# Mutating an antibody Fv against a Veillonella phage tail assembly protein

Target, a phage tail assembly protein from Veillonella: METIKLVKPIMINDKEVSELHFDFNKLTSADFFDLEQESRMLGEITPNIVWGAKYRAMVAVKACKEKIKFEDIRDLMTFKDVAKITEAAANFLQFLD

Starting Fv, heavy and light chains each numbered sequentially: VH: QVQLQQSGAELVKPGASVKISCKASGYTFKSGIFNWVKQRPGKGLEWIGQIDLYDGDTNYNGKFKGKATLTADKSSSTAYMQFSSLTSEDSAVYFCARELEFDFGLLLYWGQGTTLTVSS VL: DIQMTQTTSSLSASLGDRVSISCRASQDIRKSLNWYQQKPDGTVKLLIHYASDLVSGVPSRFSGSGFGTDYSLTITNLEQEDIATYFCQQDSSDPLTFGAGTKLEIK

Here is the predicted structure of the unmutated complex.
């Protein structure tokens, strides 16, 4: 379980949220492939999928205890919060350079 | 390719119970959040609720709490919706739909629909 | 609950026409708006998510726009296969809610 404290609180399902809780260990091998297929359907073009910024954000969405959307990350969060969240997903994928 | 196959049409009497199934096939069949949607002519679409096939977690539209019960069988990749105490207002086409793994509420895959007719 | 209103229940148009279908939410849904197509045989598919983002494989003659409470789906160069009922749906908050649908017919 990993907790990320947001620099700026966001609204999720009409509630203000200042912390997000991630459980990356609940993700399965099926999730790896399902998320790849779905990210490609929404425009992820990075050849090595685990380096894709959208894919990393989508992995984080799936691991998040709070019902966030990819668009919450893209549109509501600060640059620093997005960086924290996508880095956490990248560390789980173990493909940081 | 993911496909959702629903059980066949049902004709039932008021007061009875019915259980509608939705079987997923394809390489994503062991995961996903499955939604149930009611369609009556002229009433549009109503969201009934959802179930996560992975852990069985459910979330219901308050209008359908106590009316519909959602369950799942991971081994057969099948989601179920059971109604009890049926009335004529429950006559509708019922869809199952699978949402995207990373974007809750976005219904990507749809079953063919199951027609339920409640008549005396 | 967020009410989704599609004031036009049906449209008639000719092949090659441009049509727009409106959808209004009872409160700001911050572009959390999806569009679905239901063919006459009852099959449903997702066309557009997040107001304007086209799903891969959907023809580019489909487009979506809007923000706040007002959204629209635009179809250009209408083809016979576009005969369907179109639904908007919000996923901004629980419960998920749909518009009543707009039936498109080709003359």
């Amino acid at each position: 379980m990993e907790t990320i404290k947001l620099v700026k609180p966001i609204m999720i399902n009409d509630k203000e949220v200042s912390e997000l809780h991630f459980d990356f260990n609940k993700l399965t091998s099926a999730d790896f492939f399902d998320l790849e297929q779905e990210s490609r359907m929404l425009g992820e073009i990075t050849p090595n999928i685990v380096w894709g910024a959208k894919y990393r954000a989508m992995v984080a969405v799936k691991a998040c205890k709070e019902k966030i959307k990819f668009e919450d990350i893209r549109d509501l969060m600060t640059f620093k919060d997005v960086a924290k969240i996508t880095e956490a997903a990248a560390n789980f994928l173990q493909f940081l350079d | 390719q993911v496909q959702l196959q629903q059980s066949g049409a049902e004709l039932v009497k008021p007061g009875a119970s019915v259980k509608i199934s939705c079987k997923a096939s394809g390489y994503t069949f062991k995961s996903g959040i499955f939604n149930w949607v009611k369609q009556r002519p002229g009433k549009g679409l109503e969201w009934i609720g959802q179930i996560d096939l992975y852990d069985g977690d459910t979330n219901y539209n308050g209008k359908f709490k106590g009316k519909a019960t959602l369950t799942a069988d991971k081994s057969s990749s099948t989601a179920y919706m059971q109604f009890s105490s049926l009335t004529s207002e429950d006559s509708a086409v019922y869809f199952c739909a699978r949402e995207l793994e990373f974007d809750f509420g976005l219904l990507l895959y749809w079953g063919q629909g199951t027609t339920l007719t409640v008549s005396s | 609950d967020i009410q989704m209103t599609q004031t036009t229940s049906s449209l008639s148009a000719s092949l090659g026409d441009r049509v727009s279908i409106s959808c209004r939410a009872s409160q700001d849904i911050r572009k959390s708006l999806n569009w679905y197509q239901q063919k006459p045989d009852g099959t449903v598919k997702l066309l557009i998510h997040y107001a304007s983002d086209l799903v891969s494989g959907v023809p580019s003659r489909f487009s979506g726009s809007g923000f706040g409470t007002d959204y629209s789906l635009t179809i250009t160069n209408l083809e016979q296969e576009d005969i369907a009922t179109y639904f908007c749906q919000q996923d901004s908050s629980d419960p998920l809610t749909f518009g009543a649908g707009t039936k498109l017919e080709i003359k």

Nothing was measured in the lab: every structure and effect described here is a computed prediction.

## Heavy CDR3 and the light chain loops

Step 1, heavy Phe104Tyr + light Tyr50Lys, gave a better predicted binder than the starting design. Light Tyr50 had packed on target Glu71 and Asp75 and hydrogen bonded to the latter. The lysine formed a salt bridge with Glu71, plausibly a better match for this acidic patch. Heavy Tyr104 lay against target Lys67, as the phenylalanine had. The pair became the parent for the next step.

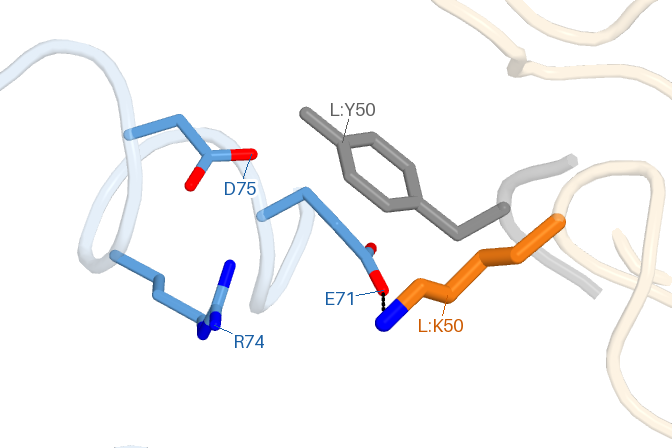
Light Tyr50Lys beside target Glu71, Arg74 and Asp75, with the old side chain gray, the new one orange and target residues blue. The close-ups each come from a single predicted structure, whose polar contacts are dashed; a bond that most other predictions lack is treated as absent in the text.

In step 2, heavy Leu100Ala + light Ser32Tyr, predicted affinity increased. Light Ser32 had only grazed target Lys69, whereas the tyrosine packed on Lys69 and Glu71 and hydrogen bonded to Asp72. That longer reach may have outweighed the packing on target Glu38 and Leu42 that heavy Ala100 largely gave up. Light Lys50 also moved its salt bridge to target Asp75. Both mutations were kept.

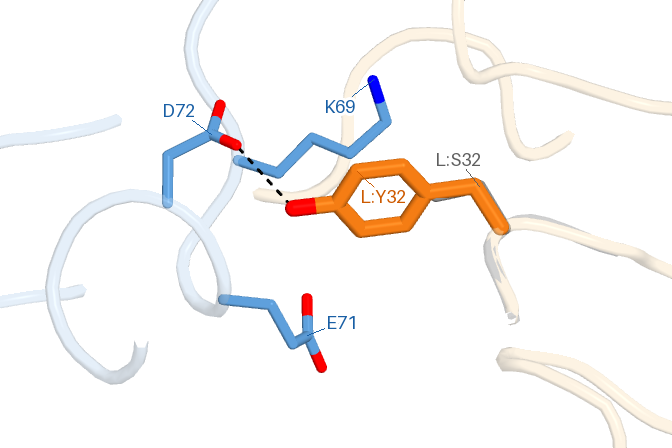
Light Ser32Tyr with target Lys69, Glu71 and Asp72.

Step 3, heavy Glu101Ser + light Lys50Tyr, was predicted to bind about as well as the parent. Heavy Ser101 lost the salt bridge to target Lys62, but replaced a like-charge approach to Glu38 with a hydrogen bond. Light Tyr50 traded the salt bridge to target Asp75 for a hydrogen bond and removed a positive charge near Arg74. Gains and losses may have cancelled, and the parent stayed.

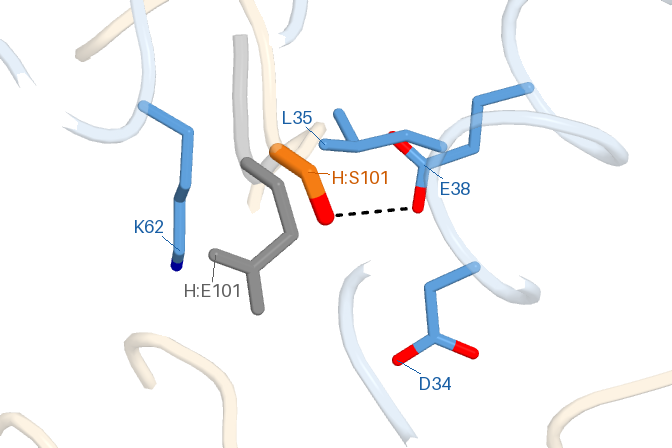
Heavy Glu101Ser among target Asp34, Leu35, Glu38 and Lys62.

With heavy Asp103Lys + light Asp94Tyr in step 4, predicted affinity increased sharply. Heavy Asp103 had sat near the like charge of target Glu71, while the lysine paired with Glu38. Light Tyr94 kept the backbone hydrogen bond and packing at target Asn13 and, though a side-chain hydrogen bond was lost, added packing on Lys67. The pose shifted, bringing heavy Phe102 onto target Asp31 and Asp34. Charge matching and added aromatic surface could both have helped, and this design became the parent.

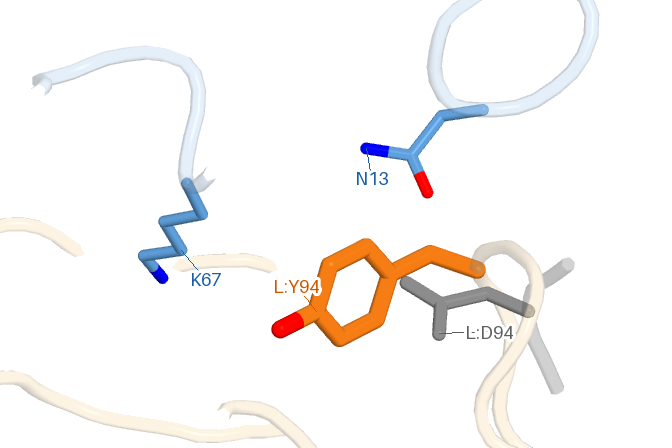
Light Asp94Tyr with target Asn13 and Lys67.

## Around target Lys67 and Lys69

Step 5, heavy Tyr104Ala + light Asp91Asn, was a far poorer predicted binder. In the parent, heavy Tyr104 packed on target Val61, Lys67 and Ile68 and hydrogen bonded to the backbone of Val61 and Lys62. Alanine hardly reached the target. Light Asn91 kept the backbone hydrogen bond to target Lys69 but, being neutral, lost the salt bridge. Either loss could explain the drop, and the parent was retained.

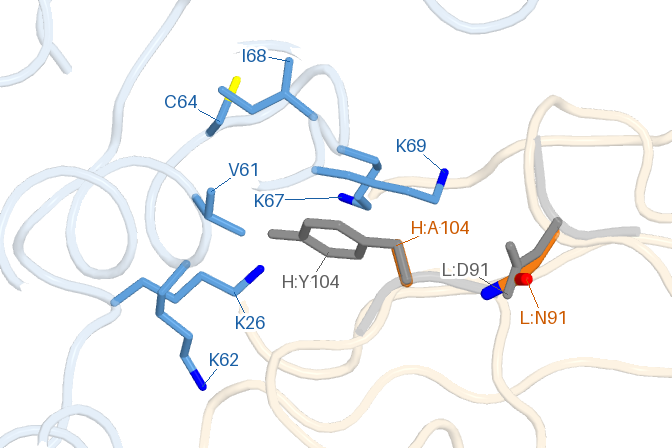
Heavy Tyr104Ala and light Asp91Asn near target Val61, Lys62, Lys67, Ile68 and Lys69.

Heavy Tyr104Phe + light Tyr94Asp, two reversions tried in step 6, were predicted to bind much worse. Without the hydroxyl, heavy Phe104 made no hydrogen bonds to the target backbone and retained only its packing on Lys67. Light Asp94 still held target Asn13 but no longer covered Lys67. This suggested that one or both tyrosines mattered, and both stayed.

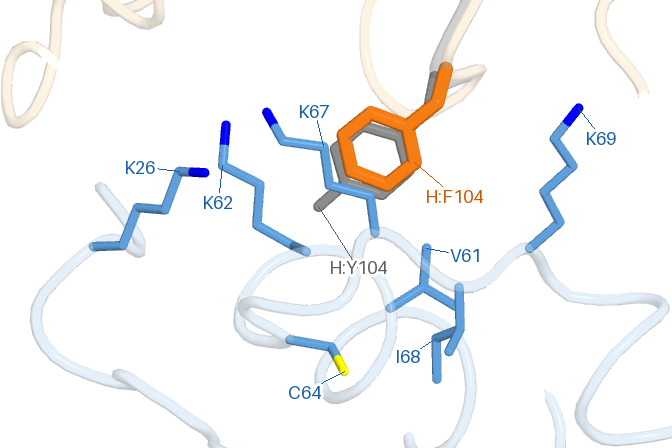
Heavy Tyr104Phe beside target Val61, Lys62, Lys67 and Ile68.

## Heavy CDR3 and light CDR1

In step 7, heavy Phe102Gln + light Arg30Lys, predicted affinity decreased steeply. Heavy Phe102 had rested on target Asp31, Asp34, Leu35, Glu38 and Lys62, a largely helical surface where a ring can cover the nonpolar parts of charged side chains. The Fv now docked differently, with the glutamine by target Leu42, Lys54, Met58 and Phe70. Light Lys30, although still positive, did not keep the arginine's salt bridge to target Asp72. Neither mutation was adopted.

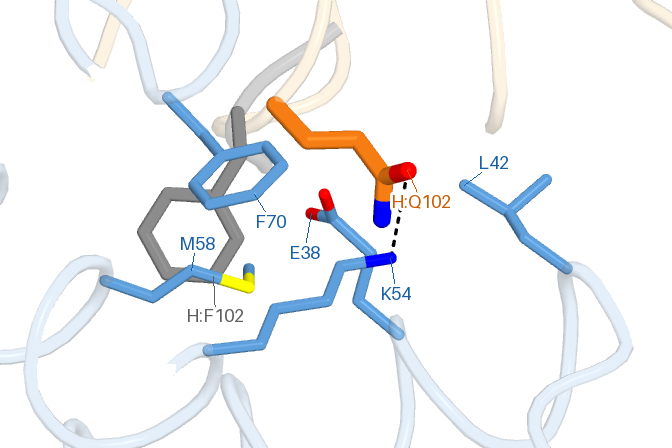
Heavy Phe102Gln with target Glu38, Leu42, Lys54, Met58 and Phe70, the old binder laid onto the new pose.

## Heavy CDR2 and other contact loops

Step 8 combined heavy Tyr54Asp + light Arg30Ile and gave a much poorer predicted binder. Heavy Tyr54 had hydrogen bonded to target Asp23 and packed on Asp23 and Lys26. Aspartate, shorter and perhaps repelled by Asp23, only brushed target Lys62 in a shifted pose. Salt bridges from heavy Asp52 to target Lys26 and heavy Asp55 to target Lys65 disappeared, and light Ile30 could not pair with target Asp72. The parent was kept.

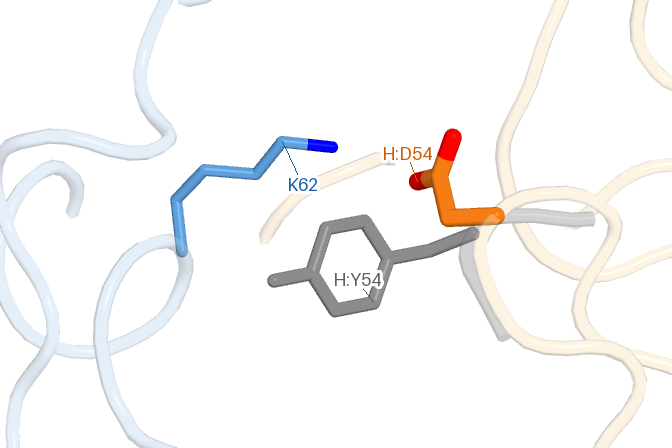
Heavy Tyr54Asp near target Lys62, the old binder laid onto the new pose.

Heavy Asp52Gly + heavy Tyr54Leu, in step 9, was predicted to bind far worse and was dropped. The complex could not be placed reliably, so its contacts were unknown. The mutations removed the carboxylate that had paired with target Lys26 and the ring and hydroxyl that had engaged Asp23, which probably weakened the hold of heavy CDR2.

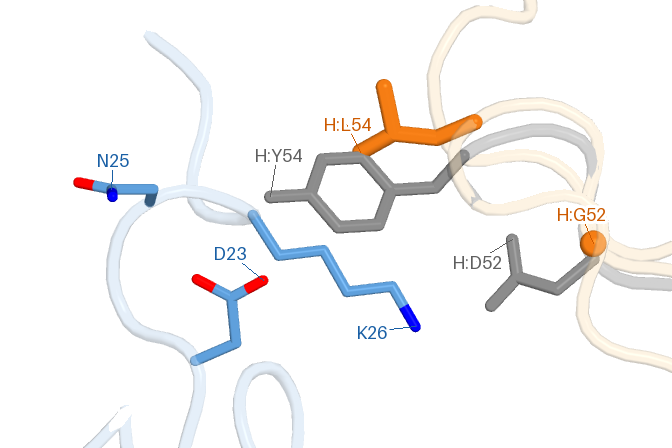
Heavy Tyr54Leu and Asp52Gly with target Asp23, Asn25 and Lys26, the variant laid onto the parent's pose.

For step 10, heavy Asp52Ala + heavy Tyr104Trp, predicted affinity decreased greatly. Again the docking was too uncertain to read. Alanine could not form a salt bridge with target Lys26, and tryptophan, bulkier and lacking the hydroxyl, may not have suited the space by target Val61 and Lys62. The two effects could not be separated, and the parent stood.

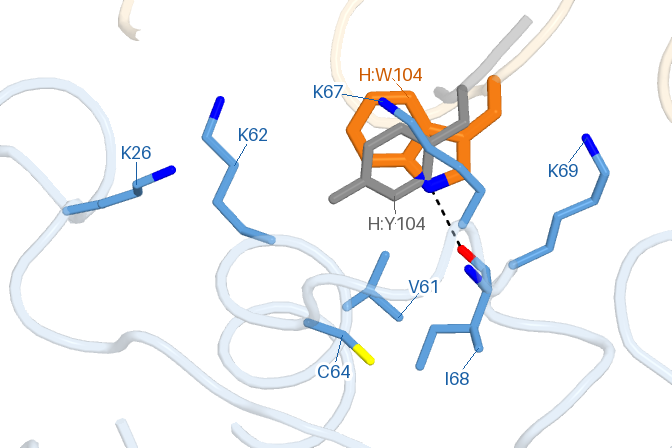
Heavy Tyr104Trp near target Val61, Lys62, Lys67 and Ile68.

Step 11, heavy Tyr54Asp + light Tyr94Met, was a considerably poorer predicted binder and was set aside. Heavy Asp54 found no lasting partner, while light Met94 packed on target Asn13 but lost the backbone hydrogen bond and the contact with Lys67. As in step 8, the pose shifted and heavy CDR2 lost its bridges to target Lys26 and Lys65. The repeat pointed toward the shared mutation, although it was never tried alone.

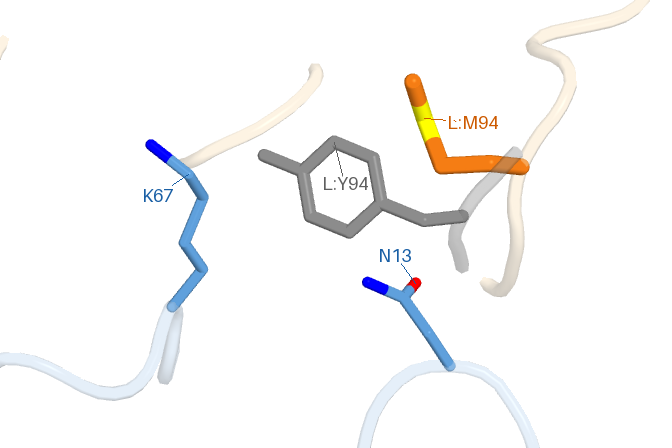
Light Tyr94Met with target Asn13 and Lys67.

## Heavy CDR1 and CDR3

Predicted affinity decreased markedly in step 12, heavy Phe29Thr + heavy Glu101Trp. Heavy Trp101 gave up the salt bridge to target Lys62 but packed on Asp34, Leu35, Glu38 and Lys62. Heavy Thr29 touched target Ala30 and Asp34, where the phenylalanine had made no stable contact. These local gains did not explain the result. The likelier cost was a shift in pose that took heavy Tyr54 off target Asp23 and heavy Asp52 off target Lys26. The parent remained.

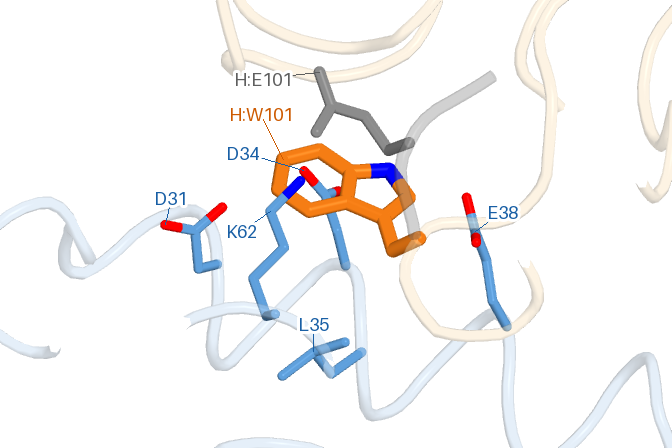
Heavy Glu101Trp among target Asp31, Asp34, Leu35, Glu38 and Lys62.

## Heavy CDR2 and light CDR1 and CDR3

Step 13, heavy Tyr54Ser + light Ser93Ala, was predicted to bind much worse. Heavy Ser54 offered a hydroxyl but apparently lacked the reach to engage target Asp23, and the loop's bridges to Lys26 and Lys65 went as the pose shifted. Light Ala93 packed on target Asp14 but could not keep the serine's hydrogen bond to it. Neither was carried forward.

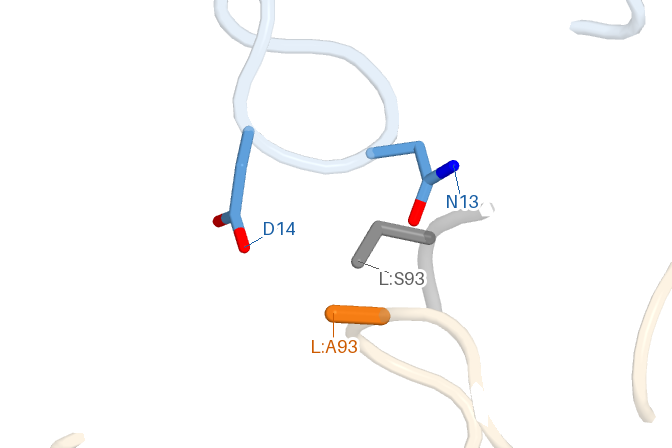
Light Ser93Ala with target Asn13 and Asp14.

Light Arg30Phe + light Asp91Asn made step 14 a far poorer predicted binder. No trustworthy binding arrangement emerged. Both mutations removed charges that had formed salt bridges, with target Asp72 and Lys69 respectively, which may have loosened the light chain's grip on that stretch. The parent was unchanged.

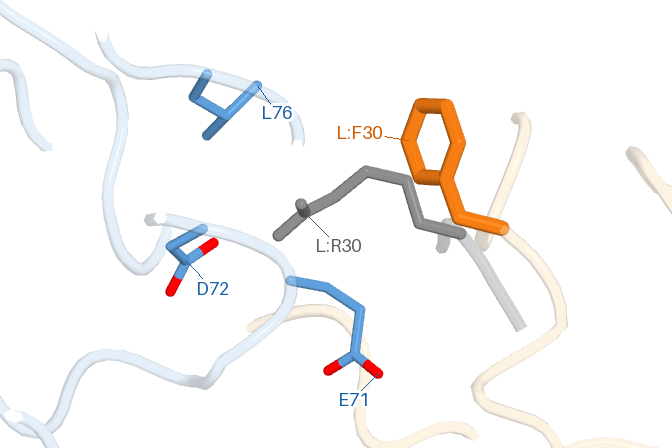
Light Arg30Phe near target Glu71, Asp72 and Leu76.

In step 15, light Arg30Leu + light Tyr32Ile, predicted affinity decreased heavily. The arginine had paired with target Asp72, and the tyrosine had packed on Lys69 and Glu71 while hydrogen bonding to Glu71. Neither aliphatic replacement stayed in contact, and the Fv adopted another pose. Purely nonpolar side chains seemed ill suited to this charged patch, and both were discarded.

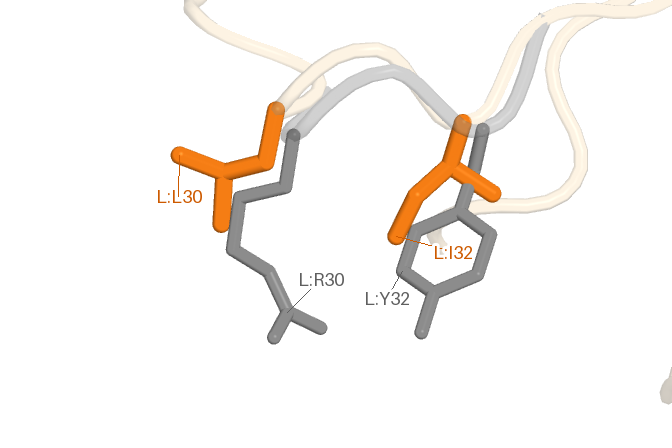
Light Tyr32Ile and Arg30Leu, the old binder laid onto the new pose, with no target residue close enough to draw.

## The resulting interface

The best design was that of step 4, carrying heavy Leu100Ala + Asp103Lys + Phe104Tyr and light Ser32Tyr + Tyr50Lys + Asp94Tyr. It was predicted to bind far better than the start, with a confidently modelled interface.

Its sequence: VH: QVQLQQSGAELVKPGASVKISCKASGYTFKSGIFNWVKQRPGKGLEWIGQIDLYDGDTNYNGKFKGKATLTADKSSSTAYMQFSSLTSEDSAVYFCAREAEFKYGLLLYWGQGTTLTVSS VL: DIQMTQTTSSLSASLGDRVSISCRASQDIRKYLNWYQQKPDGTVKLLIHKASDLVSGVPSRFSGSGFGTDYSLTITNLEQEDIATYFCQQDSSYPLTFGAGTKLEIK

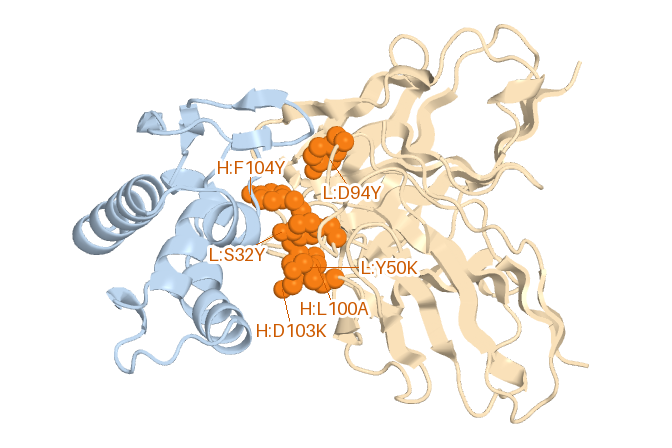
The whole final complex, target pale blue and binder pale orange, with side chains that differ from the start as orange spheres.

Because mutations came in pairs, the preference at any single position remained an inference. The predictions favored aromatic rings against the target's long charged side chains: heavy Phe102 over target Leu35, Glu38 and Lys62, heavy Tyr104 and light Tyr94 against target Lys67, light Tyr32 on target Lys69 and Glu71, and heavy Tyr54 on target Asp23 and Lys26. At heavy 54, heavy 104 and light 32, tyrosine also supplied hydrogen bonds.

They also favored matching local charge. Positive heavy Lys103, light Lys50 and light Arg30 met target Glu38, Glu71 and Asp72, respectively. Negative heavy Asp52, heavy Asp55 and light Asp91 met target Lys26, Lys65 and Lys69. Heavy 101 and light 50 looked more negotiable, having tolerated serine and tyrosine together in an earlier parent.

The predictions argued against an acid at heavy 103, against replacing the contact aromatics, and against neutralizing heavy Asp52 or light Asp91. They also disfavored swapping light Arg30, even for lysine, and adding local packing at the expense of heavy CDR2's hold on target Asp23 and Lys26.